Researcher: The target is ribonuclease VapC: MRALLDVNVLIALLDAAHIHHRAAHHWLAQQSDGWATCPITVNGCLRILSQPGYPGALPIADIAGRLTDATDSRSHAFWPDSLDLLHNNSLDWTKVIGHRQITDVYLLALAVDHDGCFATFDRRIQHKVLHSAREEHLIMIPGR

The starting nanobody, numbered sequentially along its chain: EVQLVESGGGLVQAGGSLRLSCVASGIKLSNRMLAWYRQPPGNERDWVATIHYGQTGPADSVKGRFTVSRDNAKNTLYLQMNSLEPEDTATYYCWDLHDLIWGQGTLVTVSS

Folding the sequences together gives this model.
Amino acid sequence: MRALLDVNVLIALLDAAHIHHRAAHHWLAQQSDGWATCPITVNGCLRILSQPGYPGALPIADIAGRLTDATDSRSHAFWPDSLDLLHNNSLDWTKVIGHRQITDVYLLALAVDHDGCFATFDRRIQHKVLHSAREEHLIMIPGR
Amino acid sequence: EVQLVESGGGLVQAGGSLRLSCVASGIKLSNRMLAWYRQPPGNERDWVATIHYGQTGPADSVKGRFTVSRDNAKNTLYLQMNSLEPEDTATYYCWDLHDLIWGQGTLVTVSS
């Protein structure tokens, strides 16, 4: 399955000095189907890496150029934001118990819609929030 | 037709140095995320160092001893290995994010 990379995985992958760089890089190097981004993950990556407090922060234009080059590759796919969570018949809102889960639920749903998986460092959600999701659609990358 | 070819491996005494090369054909390396991995005998491949543009990131186990660099004119990735120890004995591979391809590897043996 092609993996939609959560913002925290994408940041770790693109920053060779990141404490989780090995985990992100090693995991992706074991994959054969490639990786994906969407507008939410691209925007999140650009915002975090350009923050003045980010260690070794770069001008936004430089970060955008690097992400453009990384995503201009045969291993990458872009997935448009195509889902309306409020009208998604597969989503069980009773299983969404924390505000921090909402974006992860969307990213999982987007990945399932593309027959892919959502790869993240965070254990914020279970796949059962979506009736259409199976265990293999949600990948928890060990941070170590 | 896209190929990564490692070279420069061999037998070296502990405390010695080697420079590994990874030459690419069919692609240009200049803007790619590239990495070195190593596979010790009987173990899984493990990450050694990444280069992305001018930023490099060595694994903690090799920090200060190994340096990754790139020569865009020669389309070559390098791994400079200093202060080698028997634990560094492995087959070393280069890897490319853009095509998800591996080289064939070059064996480094560090004798005590």

Modeller: None of these binders has been made or assayed, so all structures and outcomes are predictions.

Researcher: What do M33I in CDR1, H52I in CDR2 and D99E in CDR3 do?

Modeller: Predicted affinity is essentially unchanged. I52 packs against target L14, D15, A16 and R66, where histidine made little contact, and E99 reaches a salt bridge with target R74. But I33 only grazes target L13 and L14, which methionine packed against. Gains and losses may cancel.

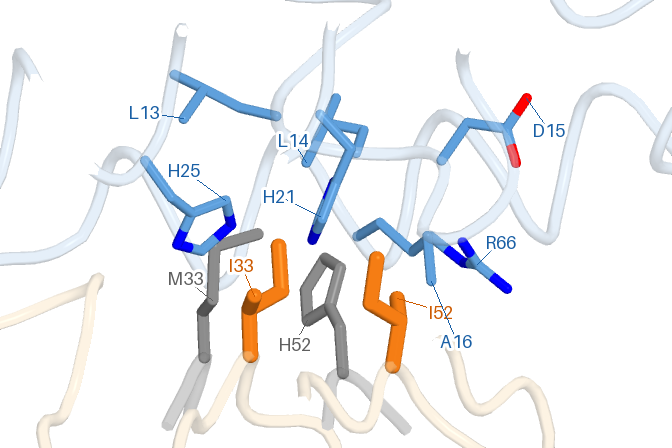
H52I and M33I near target L13, L14, A16 and R66, with old side chains gray, new ones orange and target residues blue. Dashes in these pictures mark polar contacts in a single prediction; only those that persist from model to model count as bonds in the text.

Researcher: Keeping the start as the current lead, what about N31Y in CDR1 with D99F?

Modeller: Predicted affinity is far lower. N31 rested against target D69, and D99 lay near target R74. The variant has no reliable placement, so contacts cannot explain the drop.

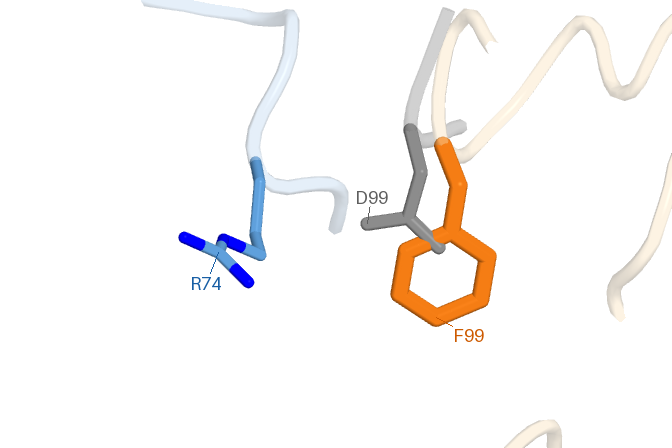
D99F beside target R74, overlaid on the earlier pose.

Researcher: And N31D, T50V in CDR2 and L100W in CDR3?

Modeller: This too is far inferior by the score, with no trustworthy pose. Aspartate might repel target D69, valine lacks the hydroxyl that bonded to target H21, and tryptophan adds bulk near target S75. Any could be responsible.

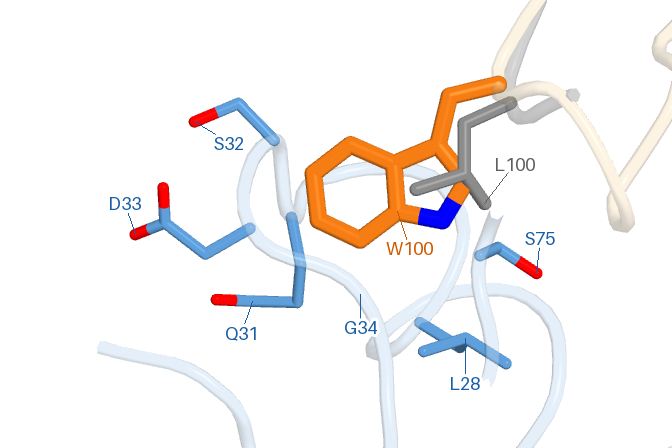
L100W near target L28, Q31 and S75, superimposed on the earlier pose.

Researcher: What does T50I do alone?

Modeller: It leaves predicted affinity much lower. Threonine hydrogen-bonded to target H21 and packed against A16, H21 and H25. Isoleucine keeps only the H25 contact, and binder Q55 loses its bond to target D15. The site seems to suit a small polar side chain.

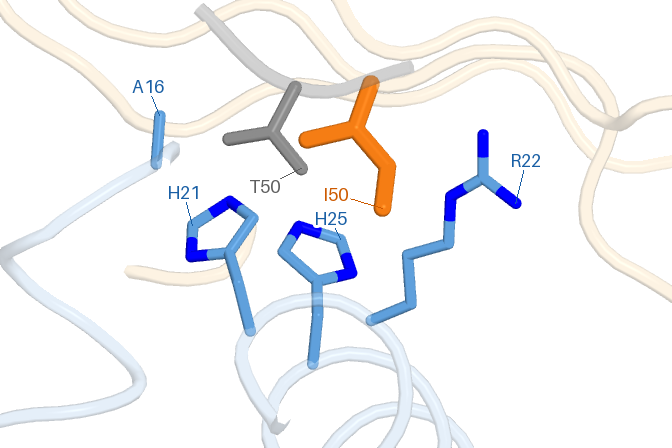
T50I among target A16, H21, R22 and H25.

Researcher: How about L100S?

Modeller: The score hardly moves. Leucine packed against target S75, while serine just brushes it, suggesting that leucine contributes little here.

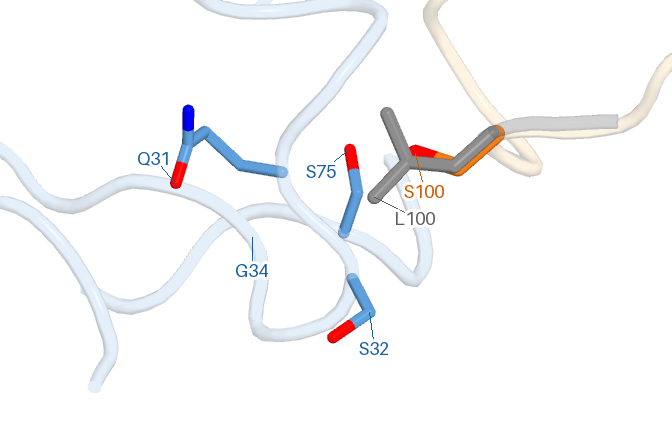
L100S near target Q31, G34 and S75.

Researcher: Suppose the trial combines M33G with L97F and L100H in CDR3?

Modeller: Predicted affinity is far lower. Glycine removes the side chain that lay against target L13 and L14, and phenylalanine may crowd L97's place by target L28 and W35. Without a dependable pose, these remain guesses.

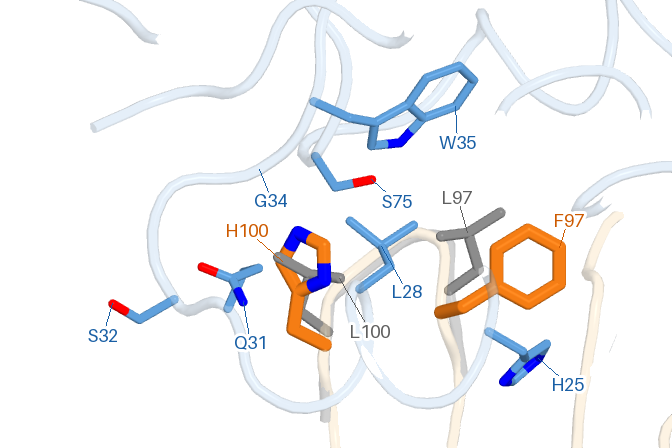
L97F and L100H near target L28, W35 and S75, laid onto the earlier pose.

Researcher: What happens with G57E in CDR2?

Modeller: It is inferior by the score. Glutamate packs against target A16, which glycine scarcely reached, so the contacts don't explain this. The loop may need glycine's flexibility.

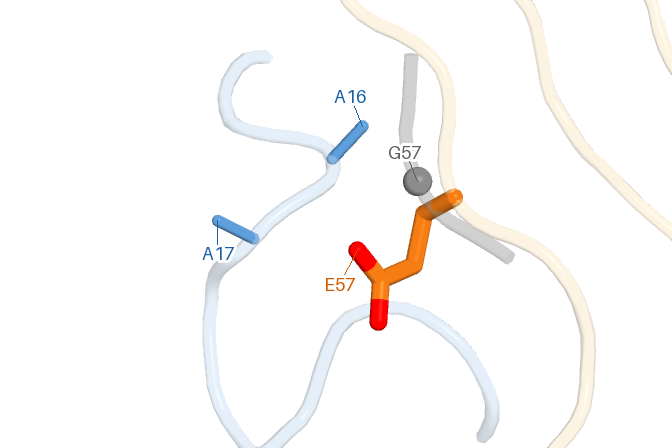
G57E beside target A16 and A17.

Researcher: And T50P together with W95F and L97I in CDR3?

Modeller: Predicted affinity comes out lower. Proline touches target H21 but loses the hydrogen bond. F95 keeps target H25 and A29 but no longer covers L28. I97 gives up target W35 and the backbone bond to S75. Each loss could matter.

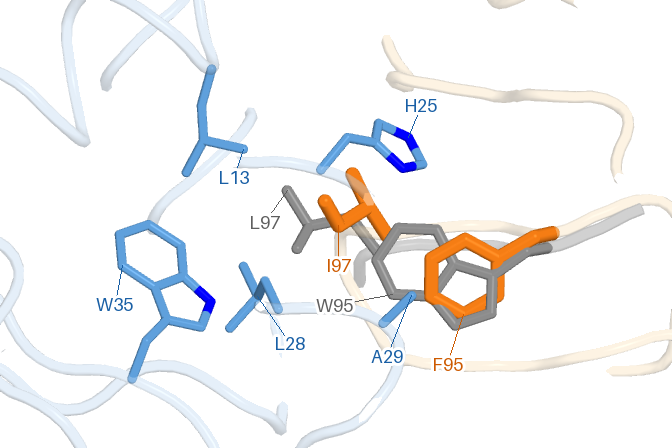
L97I and W95F near target H25, L28, A29 and W35.

Researcher: What about T50N, H52Q and L100S?

Modeller: The combination is far inferior by the score. N50 still bonds to target H21 but loses threonine's packing. Q52 gains bonds to target H25 and the L13 backbone, while binder Y37 loses packing and a bond with H25. Since L100S alone was neutral, the CDR2 mutations are the likelier cause.

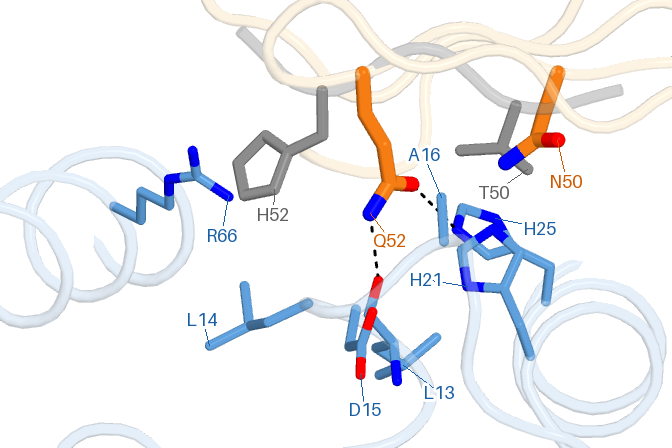
H52Q and T50N near target L13, H21 and H25.

Researcher: How does N31R with H98Y in CDR3 fare?

Modeller: Predicted affinity is higher, making this the current lead. R31 packs against target D69 as asparagine did, but adds a complementary charge. Y98 gives up histidine's backbone pairing with target R74 and S75, makes backbone bonds to W35 and S73, and packs against D69 and A70. Neither mutation can be credited separately.

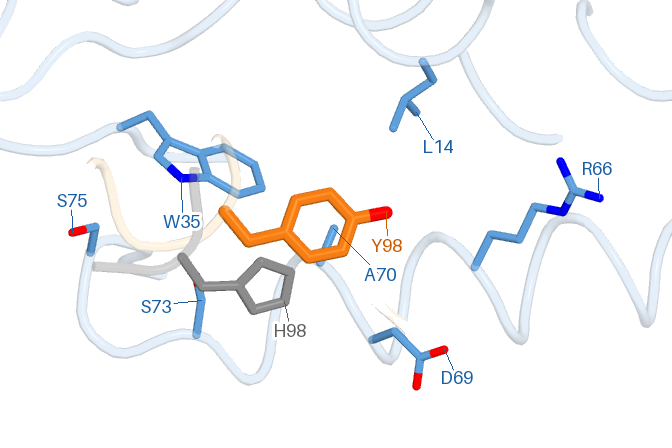
H98Y near target W35, D69, A70 and S73.

Researcher: On that design, what do H52I, Y53Q in CDR2 and the reversion Y98H do?

Modeller: The result is superior by the score and becomes the current lead, retaining R31. I52 trades a bond to the target's L14 backbone for broader packing across L14, A16 and R66. Q53 preserves tyrosine's packing on target R66 and bond to D69. H98 restores the backbone pairing with target R74 and S75, and binder Q55 gains a bond to R66. The credit can't be divided.

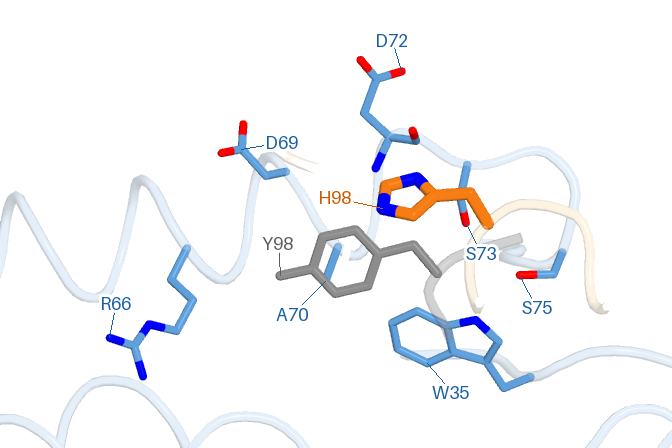
Y98H near target D69, D72, S73 and S75.

Researcher: What follows from A35L in CDR1, H98S and L100Y?

Modeller: A much lower predicted affinity. L35 packs against target H25, which alanine hardly touched, but S98 loses the pairing with target R74 and S75, and Y100 only skims S75. Binder R31 also leaves target D69. A loosened CDR3 is one plausible cause.

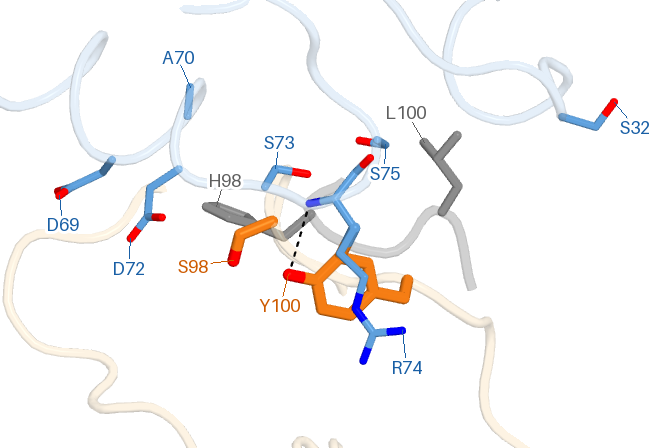
H98S and L100Y near target S73, R74 and S75.

Researcher: And L100M by itself?

Modeller: Predicted affinity is higher, so this is now the current lead. Leucine packed only against target S75, whereas methionine also reaches L28, Q31, D33 and G34. Its flexible, unbranched chain probably fits a surface that leucine and serine leave uncovered. Binder L97 meanwhile shifts from target L28 to A70.

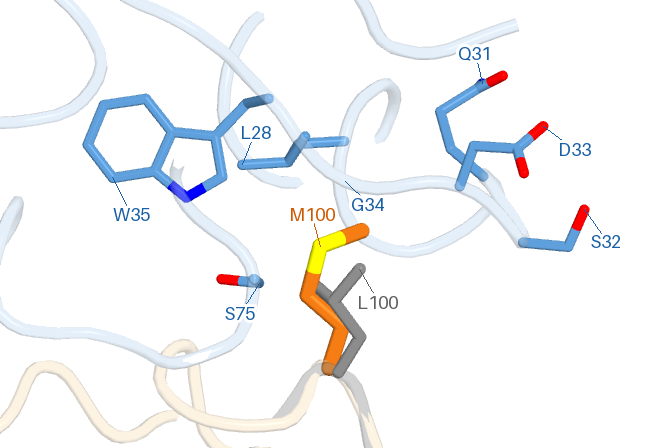
L100M among target L28, Q31, D33, G34 and S75.

Researcher: What about A35S, T50P and T56N in CDR2?

Modeller: By the score it is far inferior, and its placement is too uncertain to read. A35 and T56 made only glancing contacts, with target H25 and A16 respectively. Proline cannot supply T50's bond to target H21, which makes it a suspect, though it isn't isolated.

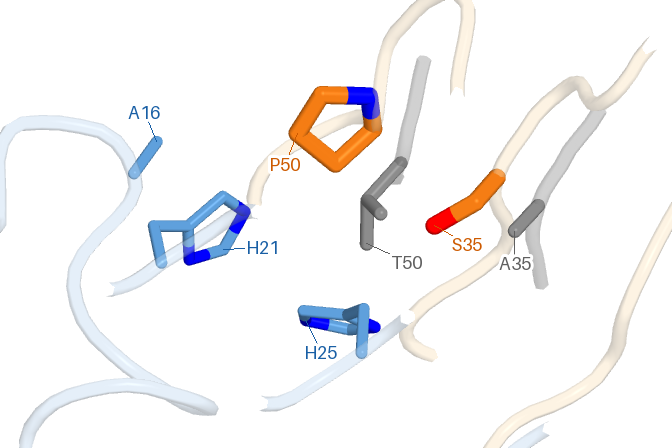
T50P and A35S near target A16, H21 and H25, overlaid on the earlier pose.

Researcher: How does L97K compare?

Modeller: Its predicted affinity is far lower. Lysine keeps the backbone bond to target S75 and touches L28, but loses leucine's packing against W35 and A70. Binder Y37 also loses bonds to target H25 and H26. A charge probably sits poorly in this nonpolar patch.

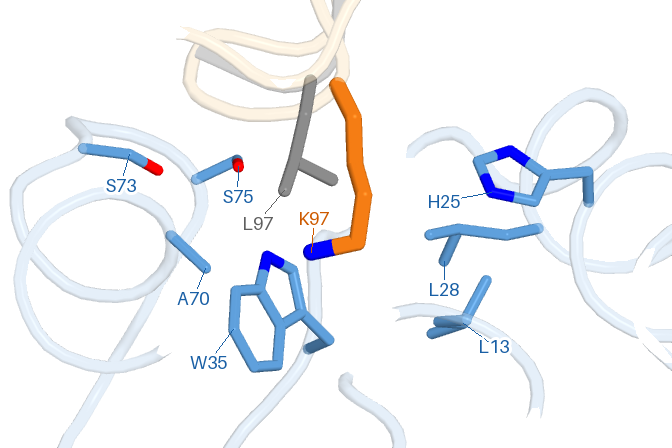
L97K near target L28, W35, A70 and S75.

Researcher: And I52T, T56S and D99E?

Modeller: They are far inferior by the score. T52 loses isoleucine's packing across target L14, A16 and R66, and binder Q53 loses its bond to target D69. S56 stays marginal, and E99 keeps the salt bridge D99 now makes with target R74. That points toward I52T, without proving it.

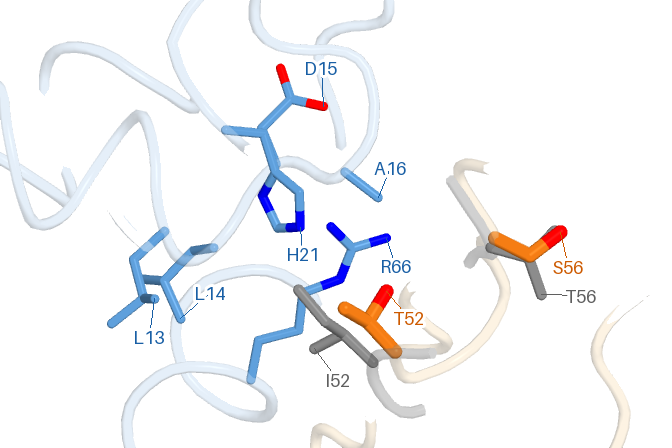
I52T and T56S near target L14, A16 and R66.

Researcher: Which design is best overall?

Modeller: The one carrying N31R, H52I, Y53Q and L100M. It is far superior to the start by the score, and its predicted interface is confident.

Its sequence is: EVQLVESGGGLVQAGGSLRLSCVASGIKLSRRMLAWYRQPPGNERDWVATIIQGQTGPADSVKGRFTVSRDNAKNTLYLQMNSLEPEDTATYYCWDLHDMIWGQGTLVTVSS

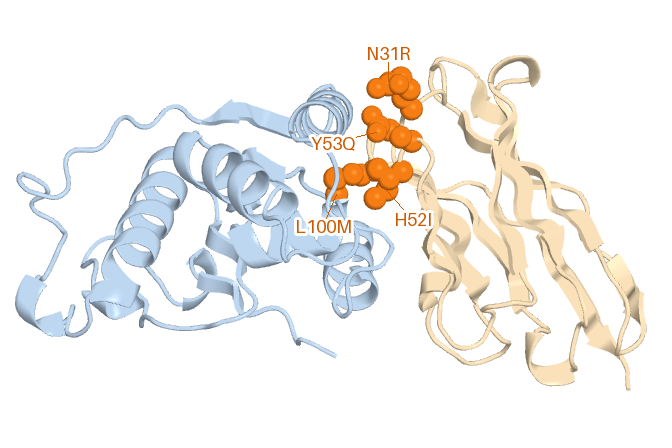
The final complex, with the target pale blue, the binder pale orange and side chains that differ from the start as orange spheres.

Researcher: What does this target want from a binder?

Modeller: The predictions favor a small hydroxyl side chain at binder position 50, bonding to target H21, and nonpolar ones elsewhere: L97 against target W35 and A70, and flexible M100 across L28 and Q31. Single mutations support those choices.

Combined trials suggest keeping I52 against target L14, A16 and R66, M33 against target L13, and W95 against target H25 and A29. They also favor positive R31, which ends up in a salt bridge with target D69, polar Q53 beside it, and H98 pairing with the backbone of target R74 and S75. Acidic D99 complements R74. Framework residues Y37, D46 and W47 contact the target helix spanning H21 to A29, but were never varied.

The predictions argue against replacing T50, whose every substitution appeared in an inferior design, and against lysine at 97 or glutamate at 57. More tentatively, they discourage shrinking the side chains at 52 and 98.